# Shaping a Minibinder for a DUF5618 Domain-Containing Protein

A phenylalanine on one helix of the target, a bacterial DUF5618 domain-containing protein, joins a methionine to offer a nonpolar patch in a site rich in charged residues. The binder facing it is a helical protein of 69 residues.

Target sequence: MTRRKTRKIPLTKEEAIAEAKRFLKNAKEILSRADVKYGKIYEDTKIVREAAGIAYLAALKAIDGYLLGKGTEPEKLPISINEYFKAVSKIPRNGKLLANLRVVYENLHIFAYYRGGVSVDMIKAGIKSVEEIIKMLE

Starting binder: DEARRDAIRRFLSNMTASLEELIYYVKDNPEFTRQDAIDELRNILDALEDYKDNGDPSGALQSFLSKPR

A model of the two together, with the target as the first chain:
Amino acid sequence: MTRRKTRKIPLTKEEAIAEAKRFLKNAKEILSRADVKYGKIYEDTKIVREAAGIAYLAALKAIDGYLLGKGTEPEKLPISINEYFKAVSKIPRNGKLLANLRVVYENLHIFAYYRGGVSVDMIKAGIKSVEEIIKMLE
Amino acid sequence: DEARRDAIRRFLSNMTASLEELIYYVKDNPEFTRQDAIDELRNILDALEDYKDNGDPSGALQSFLSKPR
Repeated sequence: MTRRKTRKIPLTKEEAIAEAKRFLKNAKEILSRADVKYGKIYEDTKIVREAAGIAYLAALKAIDGYLLGKGTEPEKLPISINEYFKAVSKIPRNGKLLANLRVVYENLHIFAYYRGGVSVDMIKAGIKSVEEIIKMLE
Repeated sequence: DEARRDAIRRFLSNMTASLEELIYYVKDNPEFTRQDAIDELRNILDALEDYKDNGDPSGALQSFLSKPR
């Protein structure tokens, strides 16, 4: 997912974090209405894809907010997941942050969004990792 | 260390989730064929063998996640 050259208004840290929280809230609302079978799988792949995509973006916006707060110019924000991992790897004491970003990428972006996975446990673990990233960076 | 334990946990969580989805698809999805189930079982088995043979849970998971579904 990229946001290259579509930005027209510079974001501040506070705006980026607020947007991250709003996206996460939207993802949770979508999932709260999703039917679950056997307590283990979501029935509707399209709903899960939508929520996972939104939650994944929330994590990236939180990282954007951190970088903006450290003086990164908006046009120099990361534009690929590899650049987000590189940016996070430069943050002091980044072990937990990297671990959470790995879960967000694998569970929300790859497992759910690209592969159509619908495991409730996998999605909830991804959502929890987004919450932790926002908490760490706000 | 903690990073390796996390990588193993992520690998095993993905194998478990894939098997769980497979069980429910076989049970409840009439469009999910016996061959679809065999193909997914082979993908899961290949990932387990990759980890067993190479000792690299992150590499095995990356390879598994790169496969089409």

Every structure and binding outcome here is computed rather than measured. Each mutant carries replacements in the current lead, the best binder so far.

## 1. Ile8Val + Tyr25Leu + Glu31Ser

Of these binder residues, only Tyr25 reaches the target, grazing its Gly116 and Val118. The replacements hardly move predicted binding, and the starting design remains the current lead. None of the new residues makes a lasting contact, suggesting that these positions contribute little.

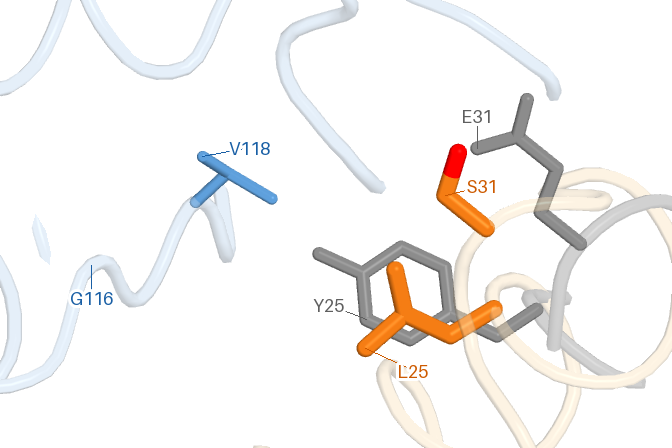
Tyr25Leu and Glu31Ser, with old side chains gray, new ones orange, and target Gly116 and Val118 blue. Each close-up shows one of several predicted models, with close polar atoms joined by dashes; only those that persist from model to model count as bonds in the text.

## 2. Tyr24Phe + Lys67Ser

Binder Tyr24 rests against target Tyr38, Lys40 and Ile41, while the binder's Lys67 backbone hydrogen-bonds to target Arg115. For this mutant, predicted binding is far lower. No reliable complex emerges; the missing tyrosine hydroxyl may matter, but either replacement could be responsible.

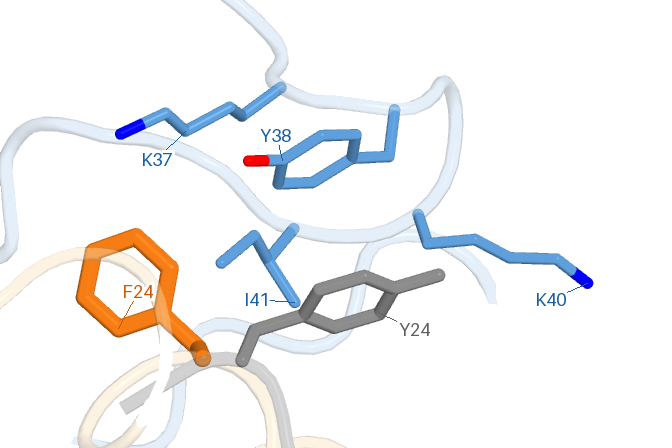
Tyr24Phe overlaid on the lead's pose, with target Tyr38, Lys40 and Ile41.

## 3. Arg10Glu + Arg69Asp

Binder Arg10 forms a salt bridge with target Glu106, yet the two arginines lie against like charges, target Arg102 and Arg115 respectively. Reversing both charges renders the binder far less potent in prediction. Its placement becomes uncertain, plausibly because Glu10 repels its former partner.

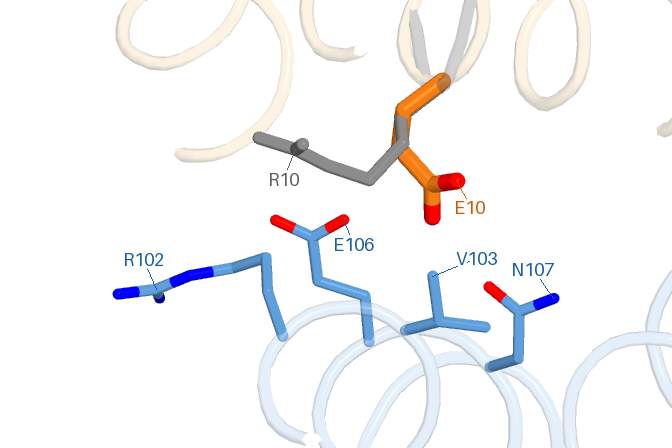
Arg10Glu overlaid on the lead's pose, with target Arg102 and Glu106.

## 4. Arg10Lys + Ser13Leu + Leu65Ile

In the binder, Arg10 pairs with target Glu106, Ser13 brushes target Met122, and Leu65 meets target Glu106, Ile110 and Arg115. These replacements produce much weaker predicted binding, without a dependable docking arrangement. Charge is conserved, so side-chain shape or reach may be the difficulty.

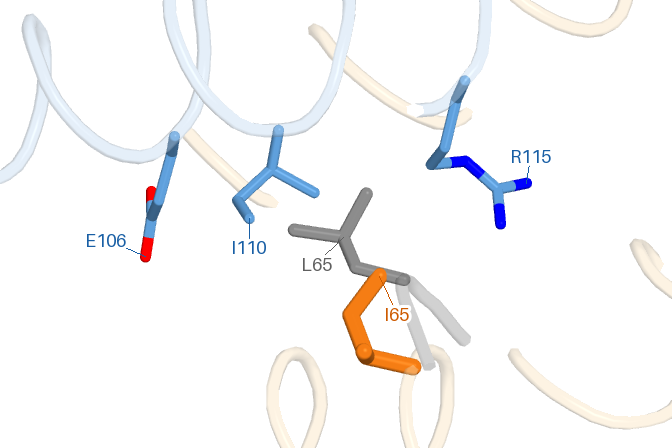
Leu65Ile overlaid on the lead's pose, with target Glu106, Ile110 and Arg115.

## 5. Asn14His + Leu65Phe

Binder Asn14 only skims target Phe111 and Met122; binder Leu65 lies on target Glu106, Ile110 and Arg115. The pair merits attention because it greatly improves predicted binding, and this mutant becomes the current lead.

The binder's His14 nestles among target Glu106, Asn107, Phe111 and Met122, hydrogen-bonding to Asn107. Its Phe65 keeps leucine's partners, and its Ser13 now presses on target Met122. Histidine's polar ring probably suits this mixed surface, though the larger phenylalanine may share the credit.

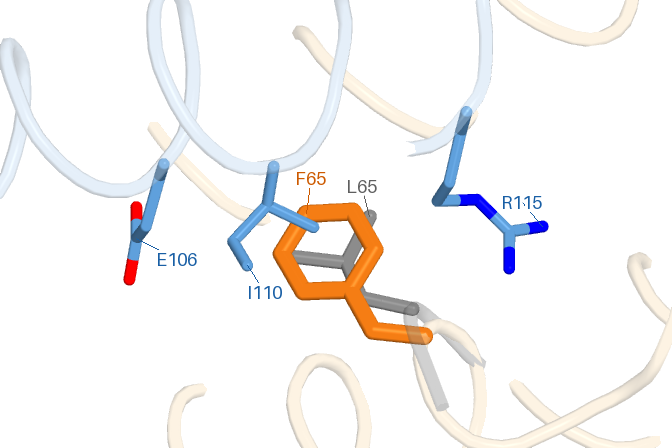
Leu65Phe with target Glu106, Ile110 and Arg115.

## 6. Ser13Ile + His14Lys + Asp28Val

Binder Ser13 and His14 share target Met122, while binder Asp28 forms a salt bridge with target Lys37 and a hydrogen bond with target Tyr38. Predicted binding is far lower, with no trustworthy complex. Losing the ring and the carboxylate probably weakens two separate anchors.

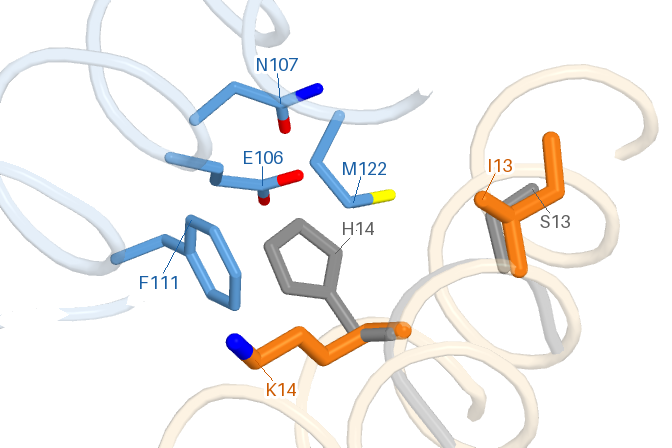
His14Lys and Ser13Ile overlaid on the lead's pose, with target Asn107, Phe111 and Met122.

## 7. Arg10Tyr + Tyr25His + Phe65Glu

Binder Arg10 and Phe65 both contact target Glu106; binder Tyr25 has no consistent partner. The replacements leave the binder far less potent in the model, and its position unresolved. Removing a positive charge while adding a negative one near that glutamate is a likely cause.

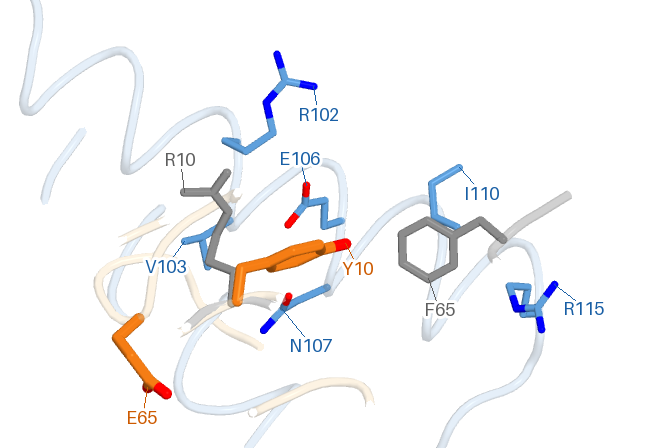
Arg10Tyr and Phe65Glu overlaid on the lead's pose, with target Glu106, Ile110 and Arg115.

## 8. Glu21Gln + Lys27Glu + Asp28His

Binder Glu21 hydrogen-bonds to the target backbone at Val118 and Ser119, binder Lys27 touches target Tyr38, and binder Asp28 pairs with target Lys37. The result is weaker predicted binding.

Gln21 bonds to target Gly116 and Val118 instead, Glu27 loses contact, and His28 keeps target Tyr38 but forfeits the salt bridge. The original carboxylates probably better suit backbone NH groups and lysine.

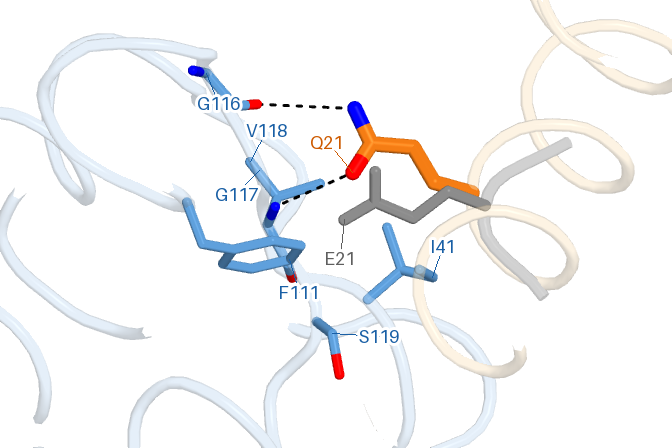
Glu21Gln with target Gly116, Val118 and Ser119.

## 9. Tyr24Gln + Lys67Phe

Binder Tyr24 covers target Tyr38, Lys40 and Ile41, and binder Lys67 holds target Arg115 by a backbone bond. This combination severely impairs predicted binding and yields no convincing complex. Glutamine may be a poor substitute for a broad aromatic face.

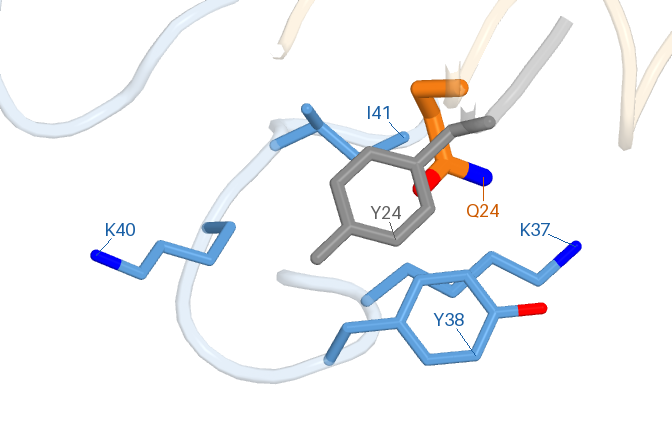
Tyr24Gln overlaid on the lead's pose, with target Tyr38, Lys40 and Ile41.

## 10. His14Leu + Glu20Trp + Lys67Asp

In the binder, His14 bonds to target Asn107, Glu20 grazes target Lys40, and Lys67 bonds to target Arg115. For this mutant, computed binding is much lower.

Leu14 touches only target Phe111, while Asp67 preserves the backbone bond. Trp20 gains packing against target Tyr38, Lys40 and Ile41, apparently too little to offset histidine's lost contacts.

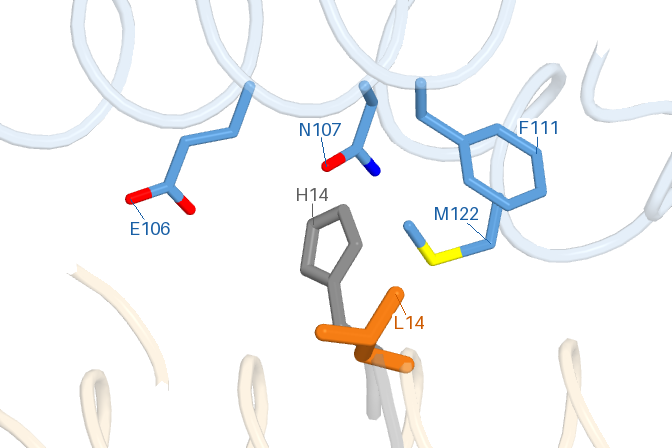
His14Leu with target Glu106, Asn107, Phe111 and Met122.

## 11. Phe65Asp + Lys67Glu

Binder Phe65 leans on target Glu106 and Ile110, and both replaced residues make backbone bonds to target Arg115. The two acids render the binder far less potent in prediction, with no settled pose. Aspartate presumably sacrifices nonpolar packing and repels the target glutamate.

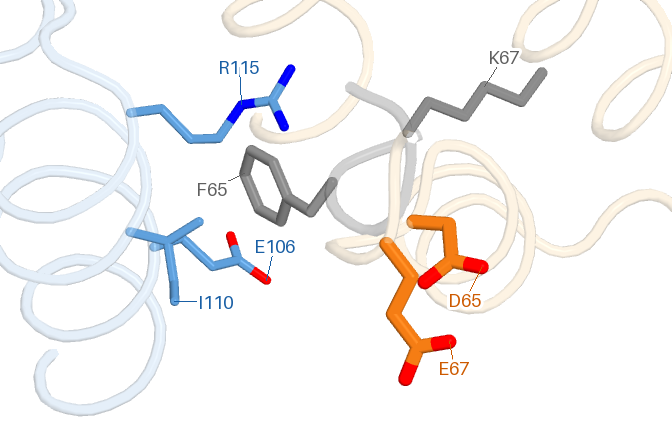
Phe65Asp and Lys67Glu overlaid on the lead's pose, with target Glu106, Ile110 and Arg115.

## 12. Ala17Tyr + Glu21Trp + Lys67Trp

Binder Ala17 fits against target Phe111 and Met122, while binder Glu21 and Lys67 bond to target Ser119 and Arg115 respectively. The three aromatics produce much weaker predicted binding. No credible complex forms, perhaps because their bulk crowds a close-fitting surface.

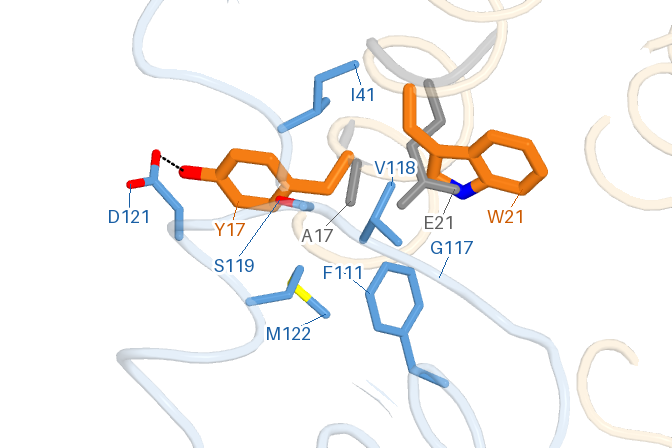
Glu21Trp and Ala17Tyr with target Phe111, Val118 and Met122.

## 13. Tyr24Glu + Leu61Ile

Binder Tyr24 lies across target Tyr38, Lys40 and Ile41; binder Leu61 touches target Glu106. The pair sharply impairs predicted binding, leaving the docking uncertain. Losses now accompany phenylalanine, glutamine and glutamate at position 24, hinting that both ring and hydroxyl count, although none is tested alone.

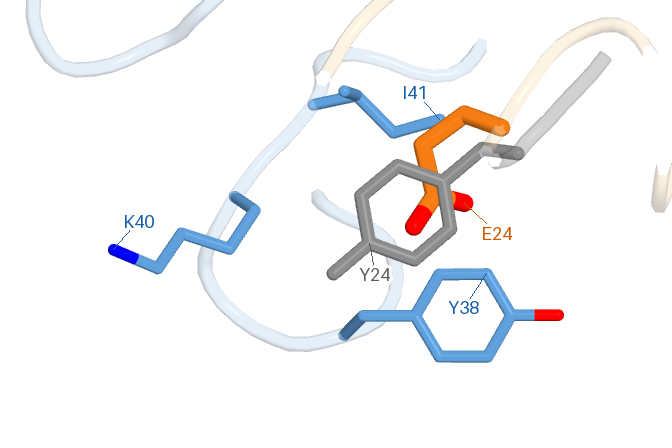
Tyr24Glu overlaid on the lead's pose, with target Tyr38, Lys40 and Ile41.

## 14. Asp6Phe + Leu22Ala + Asp39Arg

Binder Asp6 scarcely reaches target Ala99, and the other two lack stable target contacts. For this mutant, predicted binding is higher, and all three replacements pass into the current lead.

Phe6 settles on target Ala99, Arg102 and Val103. Binder Arg10 leaves target Arg102 and hydrogen-bonds to target Asn107. Since Ala22 and Arg39 remain out of contact, the new ring is the likeliest contributor.

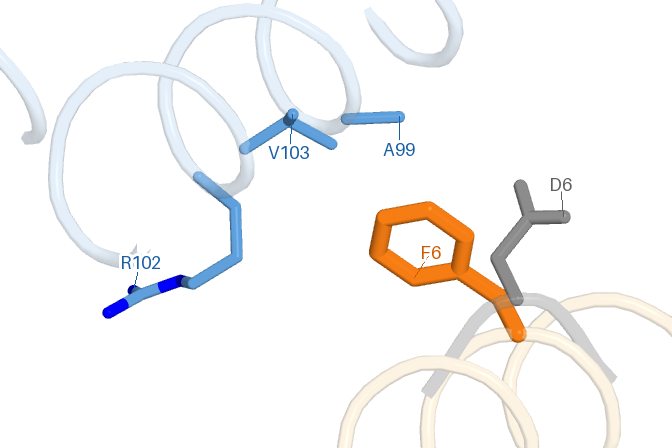
Asp6Phe with target Ala99, Arg102 and Val103.

## 15. Phe6Asp + Leu61Gln

Binder Phe6 covers target Ala99, Arg102 and Val103, while binder Leu61 just brushes target Glu106. These replacements render the binder far less potent in the model.

Gln61 hydrogen-bonds to that glutamate, but Asp6 makes no lasting contact, and binder Arg10 abandons target Asn107 for Arg102. This reversal supports a role for phenylalanine without isolating it.

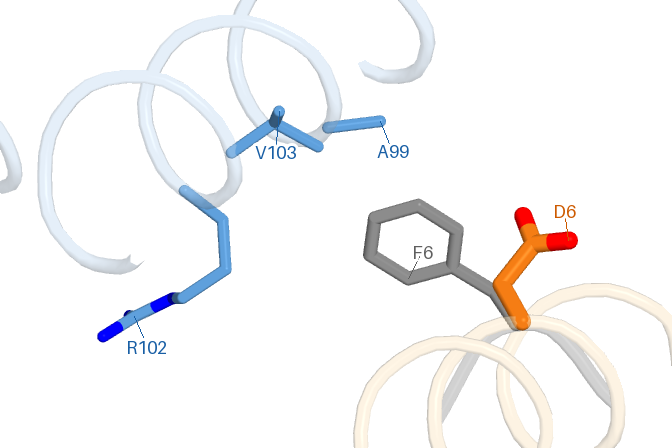
Phe6Asp with target Ala99, Arg102 and Val103.

## 16. Glu21Gln + Asp28Phe + Phe64Ile

In the binder, Glu21 bonds to target Val118 and Ser119, Asp28 engages target Lys37 and Tyr38, and Phe64 skims target Arg115. What this mutant produces is much weaker predicted binding.

Gln21 again trades target Ser119 for Gly116, and Phe28 retains only packing against target Tyr38. Binder Arg10 also loses its bond to target Asn107. These polar losses probably add up.

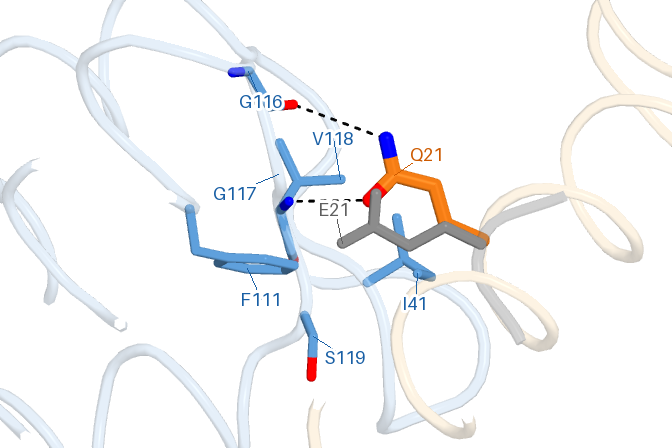
Glu21Gln with target Gly116, Val118 and Ser119.

## 17. Arg10Tyr + Ser13Phe

Binder Arg10 contacts target Val103, Glu106 and Asn107; binder Ser13 abuts target Met122. The replacements greatly impair predicted binding, and no reliable placement remains. Tyrosine cannot supply the salt bridge, and phenylalanine may overfill serine's space.

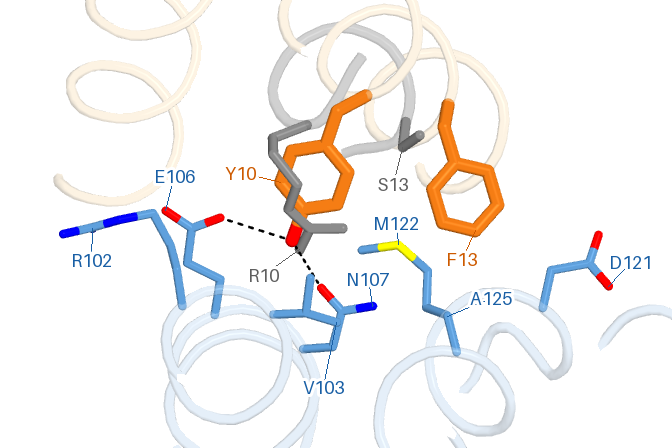
Arg10Tyr and Ser13Phe overlaid on the lead's pose, with target Glu106, Asn107 and Met122.

## What the target wants from a binder

The best design is mutant 14, which carries Asp6Phe + Asn14His + Leu22Ala + Asp39Arg + Leu65Phe. Its interface is confidently modelled, and its predicted binding is far better than the starting binder's.

Final binder: DEARRFAIRRFLSHMTASLEEAIYYVKDNPEFTRQDAIRELRNILDALEDYKDNGDPSGALQSFFSKPR

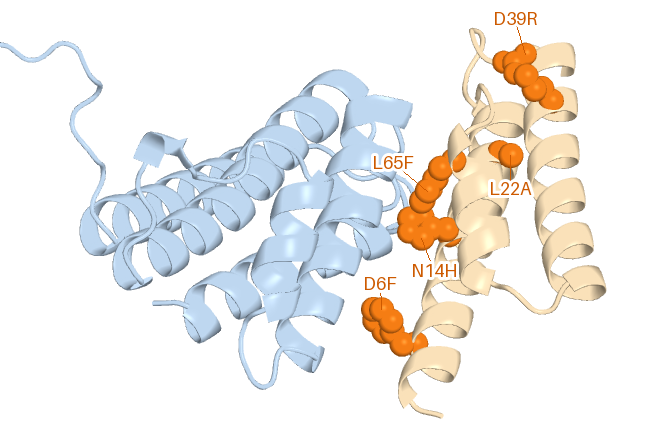
The final complex, with the target pale blue, the binder pale orange, and side chains differing from the start as orange spheres.

Along the binder's first helix, the predictions favor phenylalanine at 6 against target Ala99 and Val103, arginine at 10 for target Glu106, and histidine at 14 between target Asn107 and Phe111. Small residues appear best at 13 and 17, beside target Met122. Farther along, they favor glutamate at 21 for the target backbone at Val118 and Ser119, tyrosine at 24 against target Tyr38 and Ile41, and aspartate at 28 for target Lys37.

On the third helix, they favor phenylalanine at 65 against target Ile110, with nearby binder backbone bonding to target Arg115.

The predictions discourage acids at binder positions 6, 10 and 65, bulk at 13 and 17, and surrendering Tyr24 or the carboxylates at 21 and 28. Because every mutant combines replacements, each single-position preference remains an inference.